# A minibinder for a WYL domain-containing protein

A histidine lies on a strand of the target, close to aromatic residues and arginines, and offers both its backbone and its side chain for hydrogen bonding. The target is a WYL domain-containing protein from Alphaproteobacteria, and the binder is a three-helix protein of 71 residues. All structures here are modeled, so read every effect on binding as a prediction rather than a measurement.

Target sequence: MLDSTYDMPPPMLTPDEVEAAALGAQWVAERGAPVLAGAARDPIAKISAAVPERLRALVLEASVGAPPLRDVATDRLDLARTRLWIRHSRKIRISYRDEDARQSERTIWSILIGYAERVRLLAAWCELRGGFWHFRTDRIVAAGFLDDPHGCRANDLRARWRRHMEVERGIRLP

Starting binder: SLEKIVEGILEAAKSYLRKTVTAPLYKKLEKEVDKAVEEVMEKYAKGPAAYIVRQVMRAIQKIIDKAFGIQ

This is the structural model for those sequences.
């Protein structure tokens, strides 16, 4: 007997709608996990209400978010050496492929490695662009670690970067 | 429903921006996000829900990336 429609079946989502809800919940968790954890009115609760109760645990577990497991395996940038170059104020030359798949060579003065929305970023002054930019480490195709110092003290460069972000871009830094 | 999912994403994006950017920038980005989401919803009105959500997230992320100076 295949007929169970007369028994008031639980609300159903198509597989497409389940996937959409899971994607939405994960995106929300990546942006709001520290602030939204435990909040009754948070956006994760709104997305969870769009799925059947039996699936809500899955959506909530997705919202916890896990750090990337194999960053080193997918990155061609030597992060330990990058941290040394940041500390010693030396230049790095990178081959970079931007979001439009355009390649360019950049000589940069690296400032810090951080995370934004679970993406690892290298904040730097870019000689080609003449400004402070953020490079996704998964988009760095190749890196050459130059012995050339860039002439800025690391603390001074970081302070200029913070001012740029706060004053010129309107971004609040922790 | 798809509309509720998109509303949740939009609210999360706006909440994130309110915390991370100045008020004048927020007002500008809020309009850009609203417009970008509306355009995605119109362009892909007959598409699968998961595809529409991916396009919404991509459109919002592009606005955020530009504001943060991500290459």
């Amino acid at each position: 007997m295949l007929d169970s429609t007369y028994d008031m079946p639980p609300p159903m989502l198509t597989p497409d709608e389940v996937e959409a809800a899971a994607l939405g919940a994960q995106w929300v968790a990546e942006r709001g996990a520290p602030v939204l954890a435990g909040a009754a009115r948070d956006p994760i609760a709104k997305i969870s209400a769009a799925v059947p109760e039996r699936l809500r645990a899955l959506v909530l577990e997705a919202s916890v978010g896990a750090p990337p497991l194999r960053d080193v395996a997918t990155d061609r940038l030597d992060l330990a050496r990058t941290r040394l170059w940041i500390r010693h104020s030396r230049k790095i030359r990178i081959s970079y492929r931007d979001e439009d798949a355009r390649q360019s060579e950049r000589t940069i003065w690296s400032i810090l490695i951080g995370y934004a929305e679970r993406v690892r970023l290298l904040a730097a002054w870019c000689e080609l662009r003449g400004g402070f930019w953020h490079f996704r480490t998964d988009r760095i195709v190749a890196a050459g670690f130059l012995d050339d110092p860039h002439g800025c003290r690391a603390n001074d460069l970081r302070a200029r970067w913070r001012r740029h972000m706060e004053v010129e871009r309107g971004i609040r830094l922790p | 429903s798809l509309e509720k999912i998109v509303e949740g994403i939009l609210e999360a994006a706006k909440s994130y921006l309110r915390k991370t950017v100045t008020a004048p920038l927020y007002k500008k980005l809020e309009k850009e996000v609203d417009k970008a989401v509306e355009e995605v919803m119109e362009k892909y009105a007959k598409g699968p829900a998961a595809y529409i959500v991916r396009q919404v997230m991509r459109a919002i992320q592009k606005i955020i990336d530009k504001a943060f100076g991500i290459q």

That histidine is the target's His134, and the binder's tail runs alongside it. Mutations always refer to the binder. Each design is built from, and compared with, the working design, meaning the best so far.

## The tail and the end of helix 1

Q: Compared with the starting binder, does the Gln71Asn version bind the target better?

A: No, predicted binding declines sharply. Gln71, the binder's terminal residue, rests against target Tyr96, Trp133 and Phe135 and hydrogen-bonds to Arg106 and Arg129. Asparagine keeps the backbone bonds but loses Phe135 and both of those arginines. Being one carbon shorter, it probably cannot reach them.

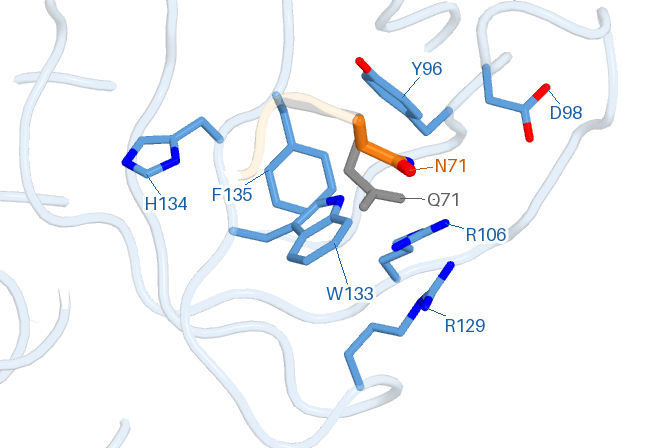
Gln71Asn near target Tyr96, Arg106, Arg129 and Phe135, with the old side chain gray, the new one orange and target residues blue. Only one of the repeated predictions is pictured each time, with dashes for its possible hydrogen bonds; the text follows the consensus of the predictions, so the two can differ.

Q: Suppose Lys19His were present. Would the binder be poorer?

A: No, it is predicted to be about as good as before. Lys19, in helix 1, only grazes target Arg172, and histidine grazes Arg172 and Val35. Neither side chain appears to contribute much.

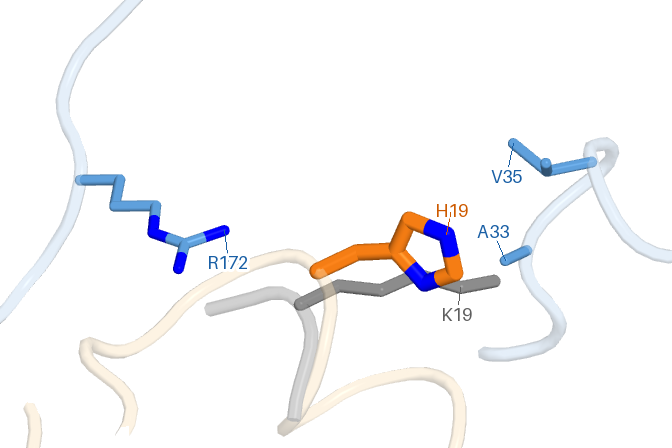
Lys19His near target Ala33, Val35 and Arg172.

## The loops and the helical face

Q: How would Thr20Tyr, Leu25Gln, Ile64Thr and Gly69Tyr change the interaction?

A: They would weaken it, according to the prediction. Tyr20 gains contact with target Pro34, and Tyr69 with Trp133 and Arg169. However, Gln25 loosens leucine's contact with target Gly170, and backbone hydrogen bonding is lost from binder Val21 to Arg172 and from position 69 to the His134 side chain. Position 64 has no steady contact either way. The lost bonds may outweigh the added packing, but no single mutation can be blamed.

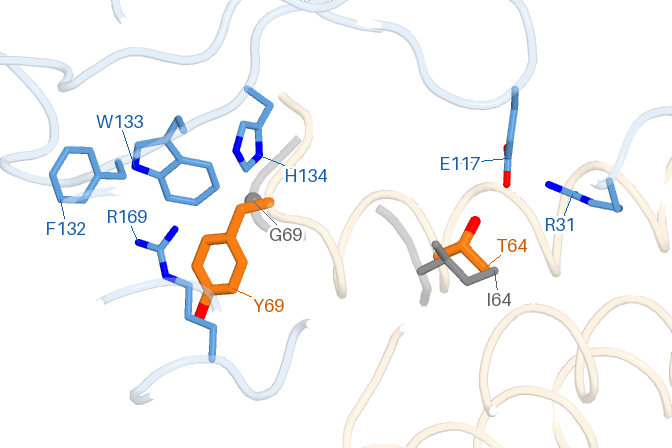
Gly69Tyr and Ile64Thr with target Arg31, Trp133, His134 and Arg169.

Q: What is the effect of Val21Trp, Met57Lys, Gly69Gln and Gln71Ser on affinity?

A: There is no discernible effect on predicted affinity. Trp21 trades a bond to target Arg172 for one to the Arg169 backbone and leans on Ile171. Gln69 bonds to target Arg169 and the Phe132 backbone. Ser71 retains Arg106 but loses Arg129 and Trp133, while Lys57 gives up methionine's contacts with target Leu23 and Trp27. The binder shifts, loosening helix 1. Gains and losses may cancel.

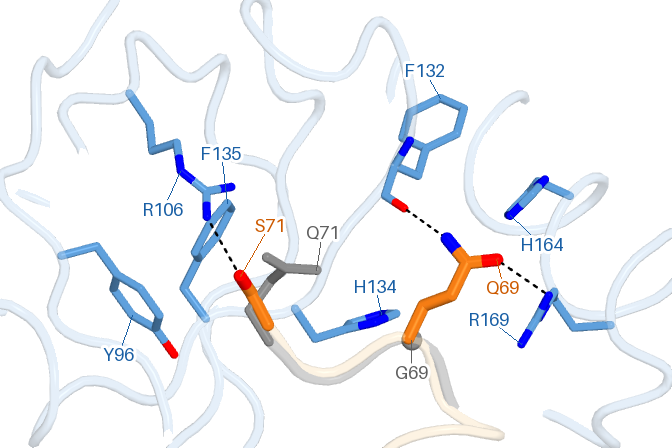
Gln71Ser and Gly69Gln with target Tyr96, Arg106, Phe132, His134 and Arg169.

Q: Are Lys19Trp, Ala49Lys, Tyr51Arg and Gln61Glu together an upgrade?

A: No, they are a predicted sideways move. In helix 3, Lys49 loses alanine's contacts with target Asp16 and Glu17, while Glu61 exchanges a hydrogen bond to Arg31 for a salt bridge with Arg136. Positions 19 and 51 remain peripheral. The binder shifts, and its Ile5 and Ile9 leave target Ala20, Ala21 and Gly24, which suggests those contacts are replaceable.

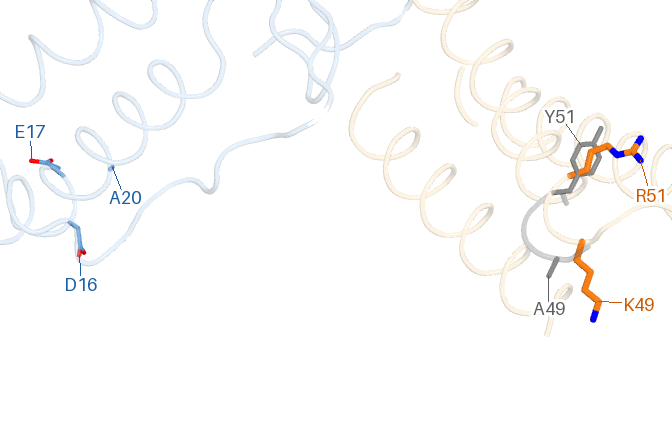
Ala49Lys and Tyr51Arg near target Asp16, Glu17 and Ala20.

Q: Does Ile9Leu improve binding over the working design?

A: No, predicted binding is on a par. Ile9 touches target Gly24 and Trp27, whereas leucine keeps only Gly24. Binder Gln61 gains contacts with Trp27 and Arg31, perhaps compensating for this small change in hydrophobic shape.

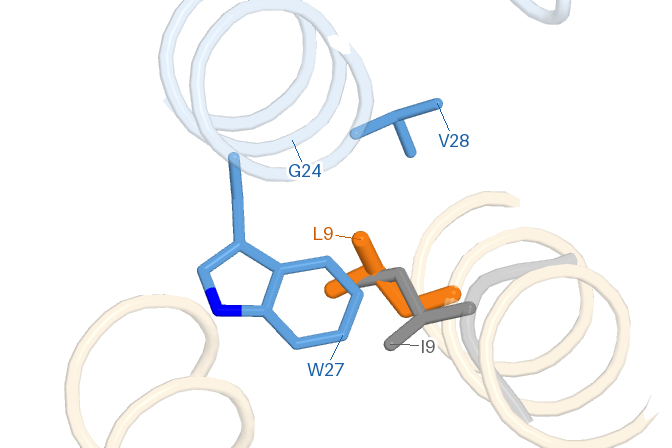
Ile9Leu beside target Gly24, Trp27 and Val28.

Q: Suppose Tyr16Phe, Ala50Gln, Lys66Leu and Ile70Met were present. Would the binder be poorer?

A: Yes, it is predicted to be far poorer. The model cannot place it reliably, so only the old contacts are known. Tyr16 lies against target Arg31, Ala50 sits close to Asp16, Glu19 and Ala20, Lys66 skims Arg169, and Ile70 rests on Leu121 and Arg136. Crowding at 50 or a poorer fit at 70 is plausible, but neither is isolated.

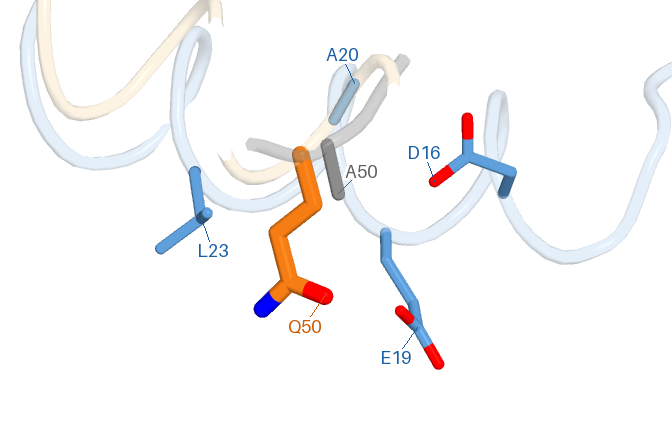
Ala50Gln near target Asp16, Glu19, Ala20 and Leu23.

## The tail and its aromatic pocket

Q: How would Gly8Trp, Val21Tyr, Phe68Gln and Gln71Ala change the interaction?

A: They are expected to weaken it. Trp8 gains contact with target Ala25 and Val28, Tyr21 with Ile171, and Gln68 with Val35. Ala71, however, loses target Arg106, Arg129 and Trp133, and binder Thr22 and Leu25 stop resting on Gly170. The pocket losses echo those of Gln71Asn and may contribute.

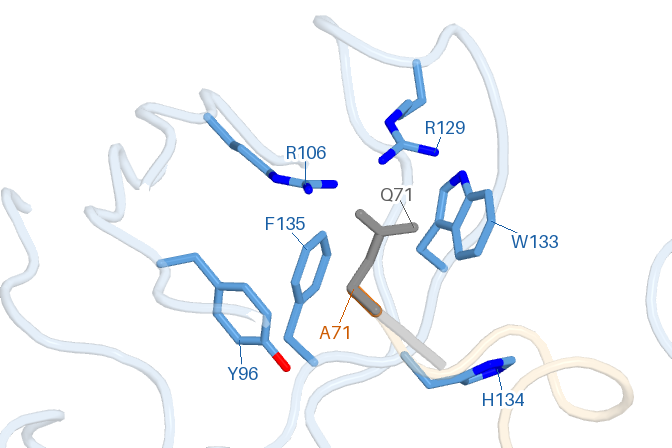
Gln71Ala among target Tyr96, Arg106, Arg129, Trp133 and Phe135.

Q: What is the effect of Gln71Glu on affinity?

A: Predicted affinity increases. Glutamate has glutamine's length and keeps its backbone bonds and its contacts with target Tyr96, Trp133 and Phe135. The hydrogen bonds to Arg106 and Arg129 become salt bridges, so matching the pocket's positive charge is the likely benefit. This becomes the working design.

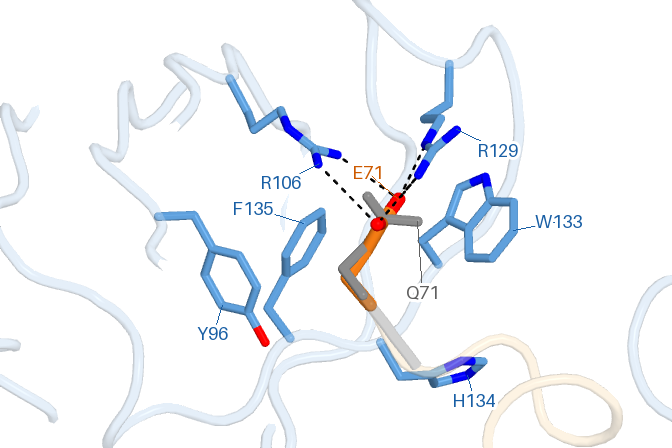
Gln71Glu among target Tyr96, Arg106, Arg129, Trp133 and Phe135.

Q: Are Leu25Met, Ala50Val, Tyr51Val and Glu71Gly together an upgrade?

A: No, they are a predicted downgrade. Met25 adds contact with target Arg169, Val50 fits against Asp16, and Val51 has no steady partner. Gly71 keeps the backbone bonds but has no side chain for the aromatic rings or the salt bridges. Binder Arg54 also loses its salt bridge to target Glu19. The emptied pocket is a likely contributor.

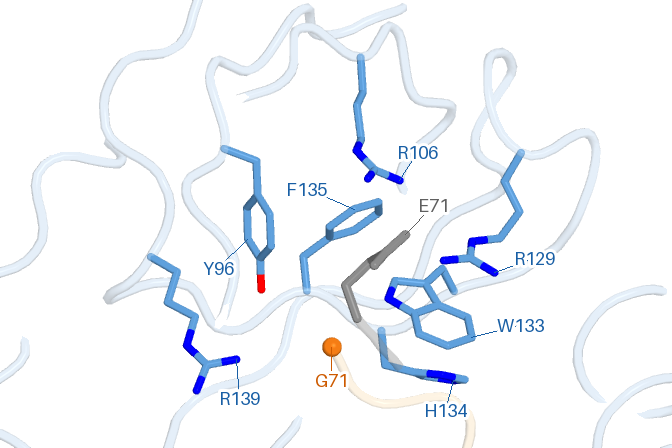
Glu71Gly with target Tyr96, Arg106, Arg129, Phe135 and Arg139.

Q: Does the version with Ala13Leu, Leu25Ile, Arg58Leu and Ile70Ala bind better than the working design?

A: No, predicted binding falls steeply, and its placement is uncertain. In the working design, Ala13 touches target Trp27, Leu25 touches Gly170, Arg58 forms salt bridges with Glu99 and Asp100, and Ile70 covers Leu121. Leucine cannot make those salt bridges and alanine offers less hydrophobic surface, though the cause remains unresolved.

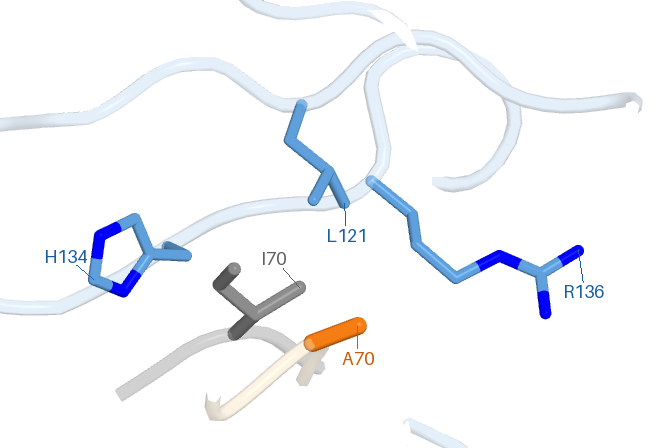
Ile70Ala beside target Leu121, His134 and Arg136.

## The loop after helix 1

Q: Suppose Val21Trp, Thr22His, Leu25Ala and Met57Gln were present. Would the binder be poorer?

A: No, it is predicted to be better. Trp21 keeps valine's backbone bond to target Arg172, adds a hydrogen bond to the Arg169 backbone, and lies over Gly170 and Ile171. His22 retains its hold on Gly170 and adds contact with Arg172. Ala25 makes only light contact, and Gln57 leaves target Leu23 and Trp27. As the binder shifts, its Ile5 and Ile9 lose contacts, while its Phe68 settles against target His134 and Met165.

A closer fit around the target's loop may explain the gain. Tryptophan cannot take sole credit, since it also appears in an earlier design that only breaks even. All four mutations join Glu71 in the working design.

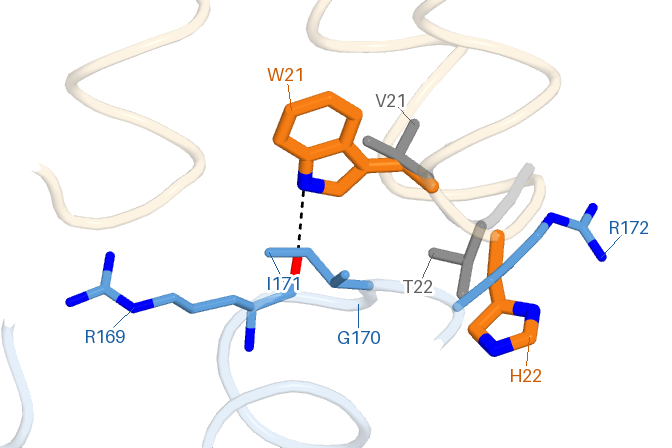
Val21Trp and Thr22His along target Arg169, Gly170, Ile171 and Arg172.

Q: How would Lys4Ala, Ala13Gly, Thr20Arg and His22Asn change the interaction?

A: They likely would not change its predicted strength. Positions 4 and 13 have no steady target contact before or after. Arg20 and Asn22 preserve the backbone pairing with target Arg172 and Gly170, although Asn22 loses histidine's contact with Arg172. The backbone seems to matter more here than these particular side chains.

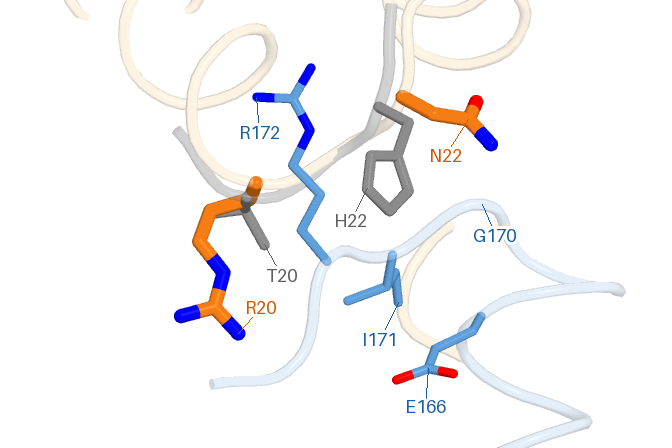
His22Asn and Thr20Arg near target Glu166, Gly170, Ile171 and Arg172.

## The tail along the target's strand

Q: What is the effect of Arg18Lys, Ala67Gly, Ile70Trp and Glu71Gln on affinity?

A: Predicted affinity decreases greatly, and no dependable bound arrangement emerges. Arg18 and Ala67 only brush the target's loop beforehand. Gln71 removes the side-chain charge that pairs with target Arg106 and Arg129, but the starting binder tolerates glutamine, so more is probably involved. Tryptophan may be too bulky for isoleucine's place on target Leu121 and Arg136, and glycine may loosen helix 3.

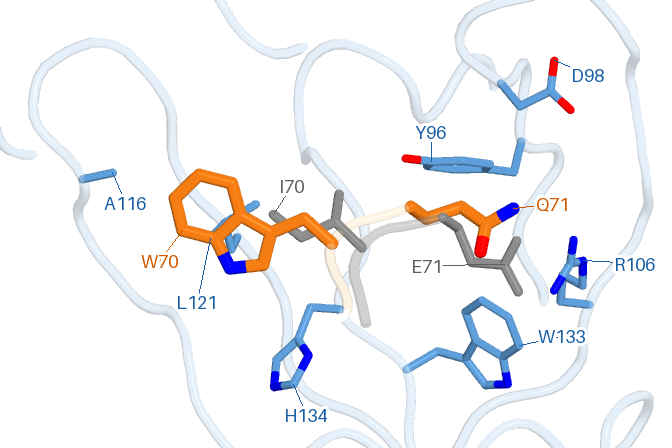
Glu71Gln and Ile70Trp with target Tyr96, Arg106, Leu121, Trp133 and His134.

Q: Are Arg58Ala, Lys62Glu, Ile70Phe and Glu71Leu together an upgrade?

A: No, the prediction is a downgrade. Phe70 keeps target Leu121 and Arg136 and adds His134, but Leu71 loses the salt bridges and its packing against Tyr96. Ala58 drops a faint contact with target Glu99, and Glu62 brings a like charge near that residue. Poorer charge matching could account for the decline.

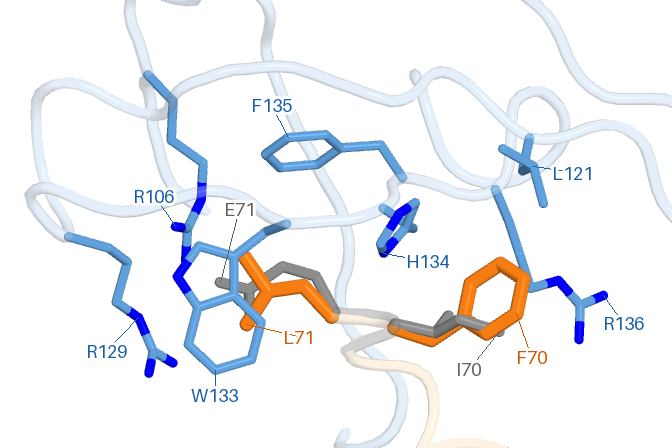
Glu71Leu and Ile70Phe with target Arg106, Leu121, Arg129, His134 and Arg136.

## What the target favors

The best design carries Val21Trp, Thr22His, Leu25Ala, Met57Gln and Gln71Glu. It is predicted to bind far better than the starting binder, with a confidently modeled interface.

Final binder: SLEKIVEGILEAAKSYLRKTWHAPAYKKLEKEVDKAVEEVMEKYAKGPAAYIVRQVQRAIQKIIDKAFGIE

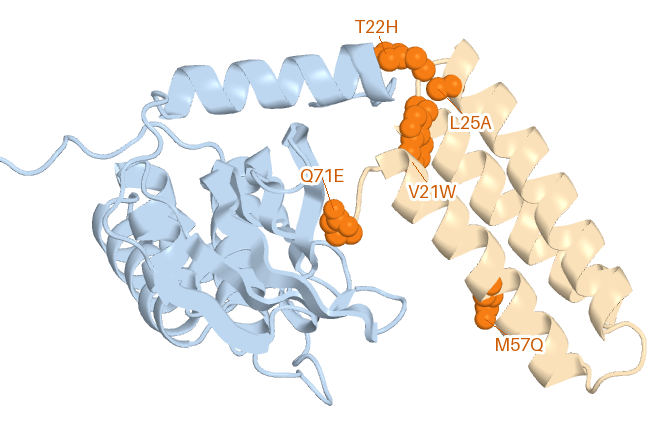
The final complex, with the target pale blue, the binder pale orange and the side chains that differ from the start as orange spheres.

The predictions favor an interface carried by the binder's tail and its loop after helix 1. The clearest preference is glutamate at 71, long enough to lie against target Tyr96, Trp133 and Phe135 and charged to pair with Arg106 and Arg129. Beside it, they favor keeping Ile70 on target Leu121 and Arg136, Gly69 bonded to His134, and aromatic Phe68 against His134, Met165 and Ile171. Every design replacing Ile70 fares worse, though always with other mutations present.

Binder positions 20 to 22 appear to need backbone bonds to target Gly170 and Arg172. Tryptophan suits 21 in the best combination, while 20 and 22 allow some variety. The starting contacts with the target's helix around Ala20 to Trp27 seem dispensable.

The predictions argue against shortening or neutralizing the side chain at 71 and against disrupting the backbone bonds of the loop or tail. More tentatively, they discourage adding negative charge near target Glu99, which already has binder Asp65 close by.